A tyrosine on a helix, with an arginine one turn further along and an aspartate one turn back, was the most distinctive residue of the site studied here. The target was a cytochrome c-type biogenesis protein from Hyphomonadaceae, possibly a single domain of it, and the binder was a nanobody. All structures were modelled, and every binding outcome is a prediction drawn from them, not a measurement.

Target sequence: MLRTLTLACTALSLTPIAHAEDATEAEITARIEYLSQSMHCPDTDNLPIAECDTSWGELTRTTIDALVRAGNSDADIIGYYQTRYGSEVVPEALAESIAE

Starting nanobody, numbered sequentially along the chain: QVQLQESGGGLVQAGGSLRLSCAASGNTSLLFIMGWYRQAPGKEREFVAGINDDGDTLYADSVKGRFTISRDNAKNTVYLQMNSLKPEDTAVYYCAVGPGLRISPSPKFDYWGQGTQVTVSS

A model of the two together, with the target as the first chain:
Amino acid sequence: MLRTLTLACTALSLTPIAHAEDATEAEITARIEYLSQSMHCPDTDNLPIAECDTSWGELTRTTIDALVRAGNSDADIIGYYQTRYGSEVVPEALAESIAE
Amino acid sequence: QVQLQESGGGLVQAGGSLRLSCAASGNTSLLFIMGWYRQAPGKEREFVAGINDDGDTLYADSVKGRFTISRDNAKNTVYLQMNSLKPEDTAVYYCAVGPGLRISPSPKFDYWGQGTQVTVSS
Repeated sequence: MLRTLTLACTALSLTPIAHAEDATEAEITARIEYLSQSMHCPDTDNLPIAECDTSWGELTRTTIDALVRAGNSDADIIGYYQTRYGSEVVPEALAESIAE
Repeated sequence: QVQLQESGGGLVQAGGSLRLSCAASGNTSLLFIMGWYRQAPGKEREFVAGINDDGDTLYADSVKGRFTISRDNAKNTVYLQMNSLKPEDTAVYYCAVGPGLRISPSPKFDYWGQGTQVTVSS
């Protein structure tokens, strides 16, 4: 009698139901951190906005927080800053990643 | 909080013009999109026009070429110039503002005015 050892598929963690897009506080915080780390403080050597201690940096972190909580996508937020500040704030690779 | 004050409504003959204004006050730092909606009696509220802080605009098909939306960011005020008015334009007009970045017929607006009546007589 040949015992076939079938490897159990561990794909049990599939999402059984598509949720309405409830943004949890953890997901919101992760997005804010991602955006603040991915975009740069102007007039620096690519210092992330997250680490930018100027008045501009503080205002910009607050604005990003509010835009995320208002339901704007990362692409729209990045595009907003690209249009206004260009590659000093939005690295070209990041700008290309959201281009359509 | 944001407070909205609308003005400029009234009674006008068909073919006439009106200019609506809506001034925002309070915490105005996140008013990226502004727009106008209207609601006739017994009808659903419908989009009329929207404008973002870059000056990009969108109009409902029924008002294109007759209505012009504009904004003055220094005054936090949105305007609707309504020309060639028709009886079908009779409605309560509402301004709306919010922190949405995308201009669309259904943007998220956090703040709404109380409305101003526009009546176009035949």

The site was helical apart from the loop residue N72. In the binder's CDR1, L30 lay against target T63 and A66, and F32 against T63, L67 and the tyrosine, Y80. In CDR2, D53 and D54 formed salt bridges with target R84. In CDR3, P99 rested on target A70, L101 nestled among L67, N72, D76, I77 and Y80, and R102 paired with D76. The backbones of P99 and L101 hydrogen-bonded to N72. Each design below was made from, and compared with, the best so far, called the working design; all substitutions were in the binder.

The predicted outcome of design 1, D53->Q, was no real change in binding. The neutral amide gave up the salt bridge to target R84 and hydrogen-bonded to Y80 instead. The exchange may have been roughly even, particularly with binder D54 still available to the arginine. D53 was retained.

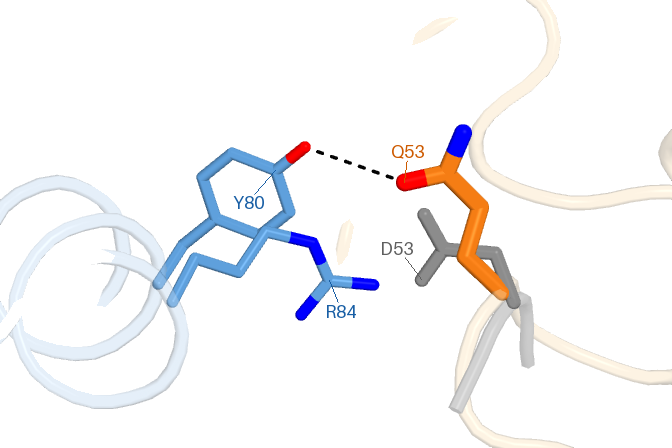
D53->Q beside target Y80 and R84, with the old side chain in gray, the new one in orange and target residues in blue. Each close-up shows one of several predicted models, with close polar atoms joined by dashes; the description keeps to bonds found in a majority of the models.

With S29->F/P99->A/P105->Y in place, design 2 was predicted to engage the target better than the working design. In CDR1, S29 had made no lasting contact, whereas F29 lay against target L59 and T62. A99 moved its contact from target A70 to A66 and kept the backbone bond to N72, while position 105 in CDR3 stayed off the target. Binder L30 lost its close fit with A66, and R102 drew closer against D76. Burial of more nonpolar surface by F29 was a plausible cause, although no substitution was isolated. All three were carried forward.

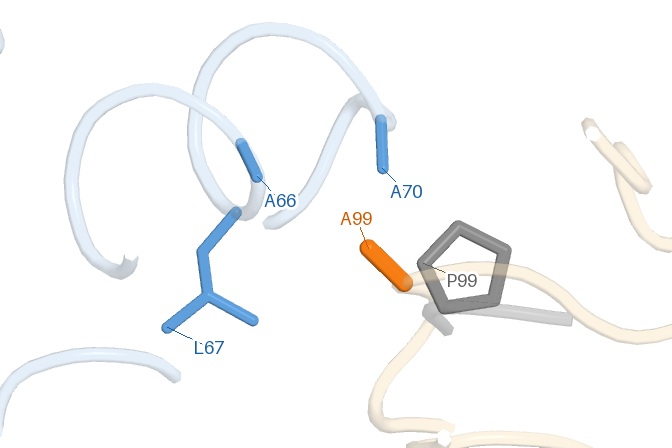
P99->A with target A66, L67 and A70.

In design 3, F29->M/L101->S shifted predicted binding very unfavorably. No reliable complex emerged, so the new contacts were unknown. A flexible chain replaced the ring at target L59 and T62, and a small polar group replaced the leucine beside L67, I77 and Y80. Either could have weakened the hydrophobic fit, and neither was kept.

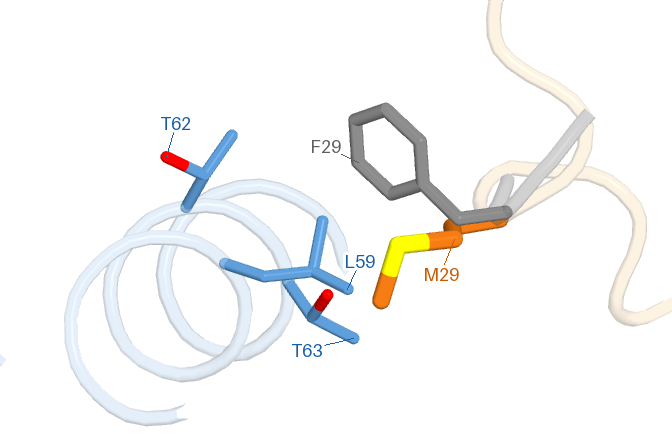
F29->M laid onto the earlier design's pose, with target L59, T62 and T63.

Introduced in design 4, G100->S/D110->S tightened predicted binding. The contacts of these CDR3 residues did not explain it: position 100 only grazed target A70 and N72 before and after, and position 110 remained away from the interface. Replacing glycine can restrain a loop, but that explanation was untested. Both serines entered the working design.

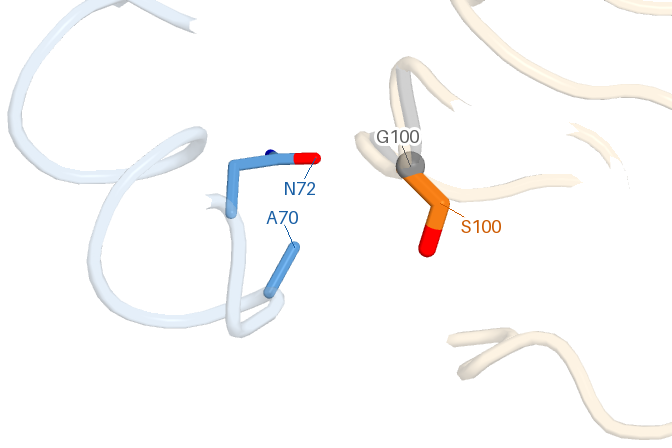
G100->S with target A70 and N72.

Design 5, the D54->S/L101->E form, performed far worse than the working design in the prediction and gave no dependable binding arrangement. Serine could not maintain the salt bridge to target R84. Glutamate brought a negative charge to a largely nonpolar position near target D76, where burial and repulsion could both be costly. The pair was discarded.

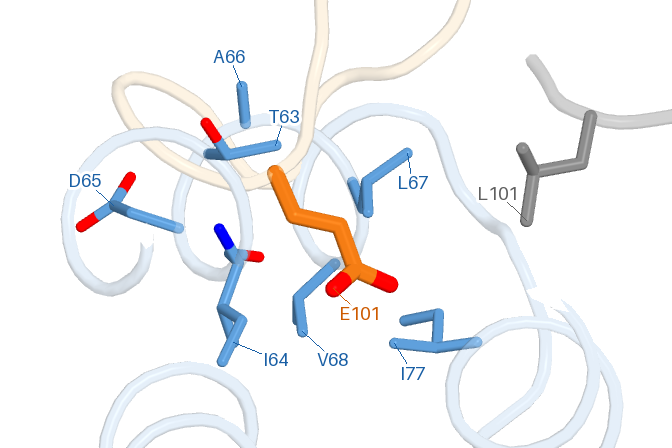
L101->E laid onto the earlier design's pose, with target residues including A66, L67 and I77.

The computed outcome of design 6, L31->I, was a gain in binding. Neither side chain held a contact with the target, so the effect was presumably indirect. A beta-branched residue might have steadied CDR1 between F29 and F32. I31 was carried forward.

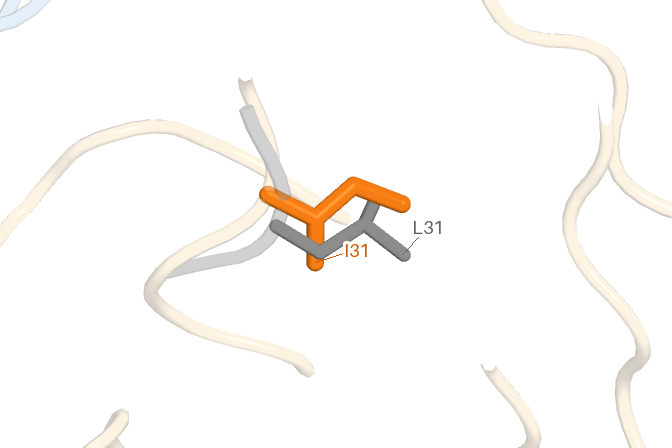
L31->I, with no target residue near enough to be drawn.

With L101->G in place, design 7 was expected to engage the target far less well than the working design. The binder could no longer be placed with confidence. Glycine removed the side chain that had fitted among target L67, N72, D76, I77 and Y80, and may also have loosened the backbone bonded to N72. This single change indicated that L101 was an anchor, and leucine stayed.

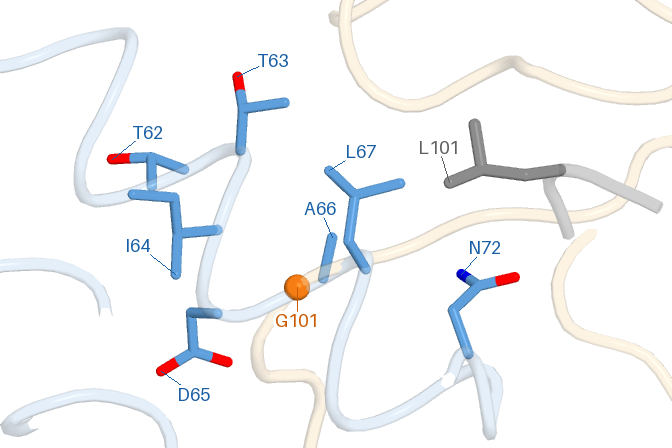
L101->G laid onto the earlier design's pose, with target residues including A66, L67 and N72.

In design 8, D53->E/A99->P/S100->G moved predicted binding sharply in the unfavorable direction. E53 kept the salt bridge to target R84 and added a hydrogen bond to Y80. The restored proline returned to target A70, giving up the contacts A99 had by then with A66 and L67, and G100 brushed only N72. Binder K108 also lost a hydrogen bond it had acquired to the backbone of target R69. A poorer seating of CDR3 may have outweighed the added bond, though the substitutions were not separated. None was adopted.

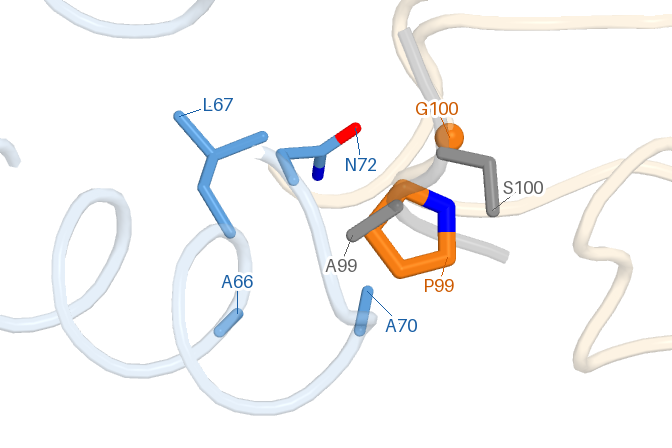
A99->P/S100->G with target A66, L67, A70 and N72.

Built into design 9, L30->Y/D54->W greatly loosened predicted binding. Y30 pressed against target T62, T63 and A66, which leucine had only skimmed. W54 lay against target Y80 and T83 but gave up the salt bridge to R84. The added aromatic contact evidently brought no net benefit, and the working design was unchanged.

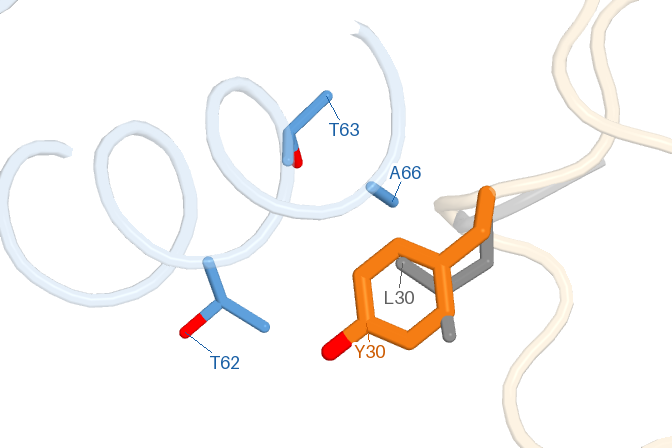
L30->Y with target T62, T63 and A66.

Design 10, the F32->P/D53->Y/R102->E form, was computed to perform far below the working design. P32 kept only a faint contact with target L67, losing T63 and Y80. Y53 and E102 left the target, forfeiting the salt bridges to R84 and D76. Binder F29 slid from L59 toward T63 and A66, the L30 backbone bonded to T63, and the K108 bond to R69 disappeared. With hydrophobic and ionic contacts lost together, no single cause could be assigned. All three substitutions were dropped.

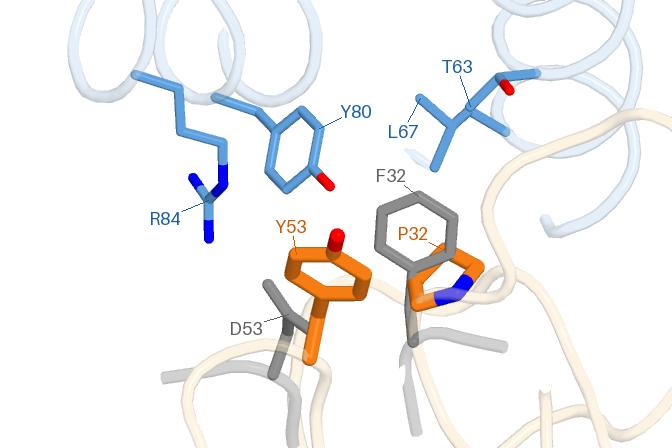
F32->P/D53->Y with target T63, L67, Y80 and R84.

The predicted outcome of design 11, L30->Y alone, was a loss of binding. Tyrosine again sat more closely against target T62 and T63 than leucine had, so the contacts did not explain the decline; the ring may have been too bulky here. The loss was smaller than in design 9, suggesting that D54->W had carried a cost of its own. L30 remained.

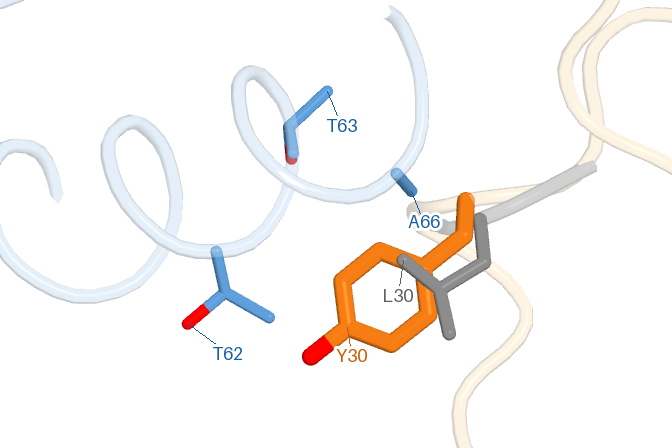
L30->Y with target T62, T63 and A66.

With F32->L in place, design 12 engaged the target much less well in the model than the working design. Leucine still reached target Y80 but not T63 or L67. Binder F29 gained contact with T63, while K108 lost its bond to R69. The smaller side chain apparently could not span the surface that the ring had covered, and it was not kept.

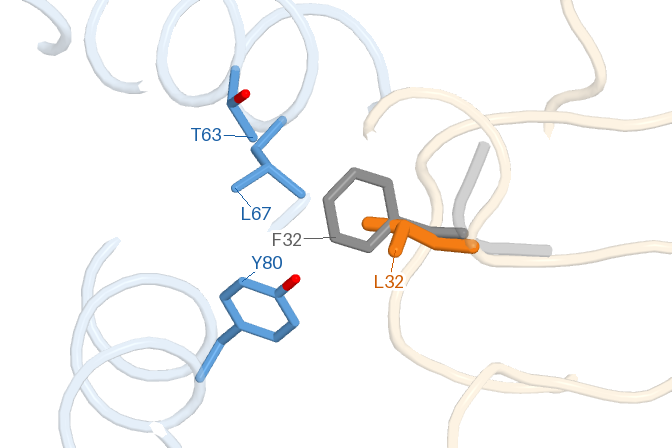
F32->L with target T63, L67 and Y80.

In design 13, F32->I shifted predicted binding strongly for the worse. Isoleucine likewise retained only target Y80, this time without other contact changes. Hydrophobicity alone therefore seemed insufficient at position 32, where the breadth of a flat ring probably mattered. F32 stayed.

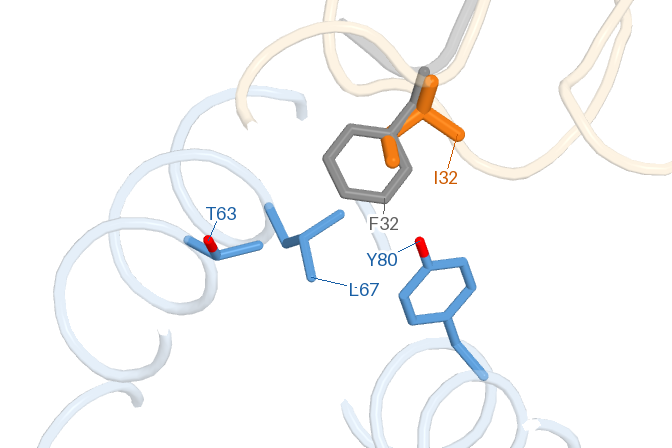
F32->I with target T63, L67 and Y80.

Introduced in design 14, F32->L/S100->D/L101->F markedly weakened predicted binding, and no credible complex was obtained. F32->L had already been costly alone, so the effects of the aspartate near target A70 and N72 and of the larger ring at position 101 could not be judged. The combination was set aside.

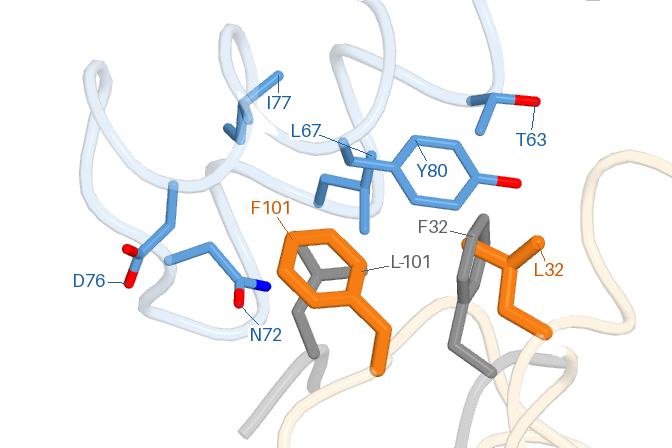
F32->L/L101->F laid onto the earlier design's pose, with target T63, L67, N72, D76, I77 and Y80.

Design 15, the F32->R/L101->V form, was predicted to perform far worse than the working design. Its position on the target was uncertain. Arginine introduced charge where a ring had met target L67 and Y80, and valine may have been too short to fill the space beside I77. Neither was adopted.

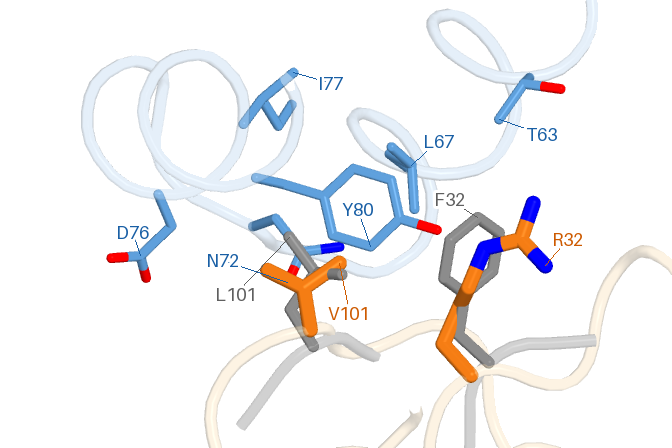
F32->R/L101->V laid onto the earlier design's pose, with target T63, L67, N72, D76, I77 and Y80.

The computed outcome of design 16, R102->Y, was a loss of binding. Tyrosine still lay against target D76 but could not form the salt bridge, and binder K108 lost its bond to R69. Touching the aspartate was apparently less useful than complementing its charge. R102 was retained.

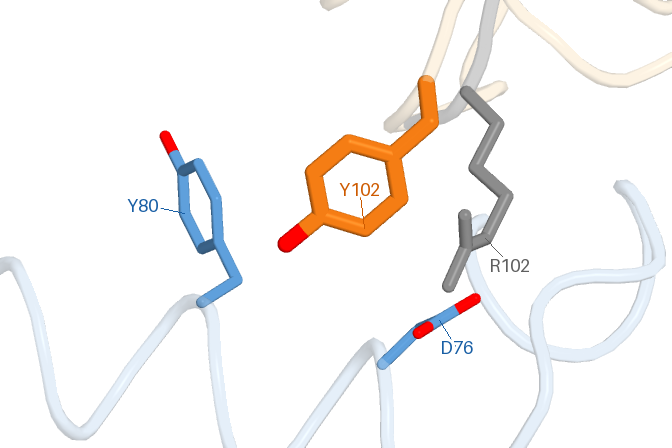
R102->Y with target D76 and Y80.

The best design overall was design 6, carrying S29->F/L31->I/P99->A/G100->S/P105->Y/D110->S. Its interface was modelled with confidence, and its predicted binding was far better than that of the starting nanobody.

Final sequence: QVQLQESGGGLVQAGGSLRLSCAASGNTFLIFIMGWYRQAPGKEREFVAGINDDGDTLYADSVKGRFTISRDNAKNTVYLQMNSLKPEDTAVYYCAVGASLRISYSPKFSYWGQGTQVTVSS

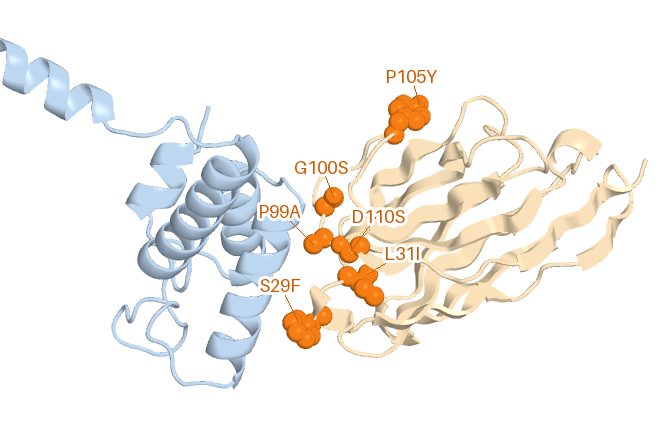
The final complex, with the target in pale blue, the binder in pale orange and side chains differing from the start as orange spheres.

The predictions favored a hydrophobic center, with binder L101 among target L67, I77 and Y80, and the F32 ring spanning T63, L67 and Y80. Around it, they favored F29 against target L59 and T62 and a small A99 against A66 and L67, although these were gained together. Isoleucine was preferred at binder position 31, away from the target. The favored polar contacts were the CDR3 backbone with target N72, R102 with D76, and probably D54 with R84 and K108 with the R69 backbone; position 53 accepted aspartate or neutral glutamine. The predictions argued against replacing L101, exchanging the ring at 32 for a smaller aliphatic group, placing tyrosine at 30, or trading the salt bridges at 54 and 102 for aromatic bulk.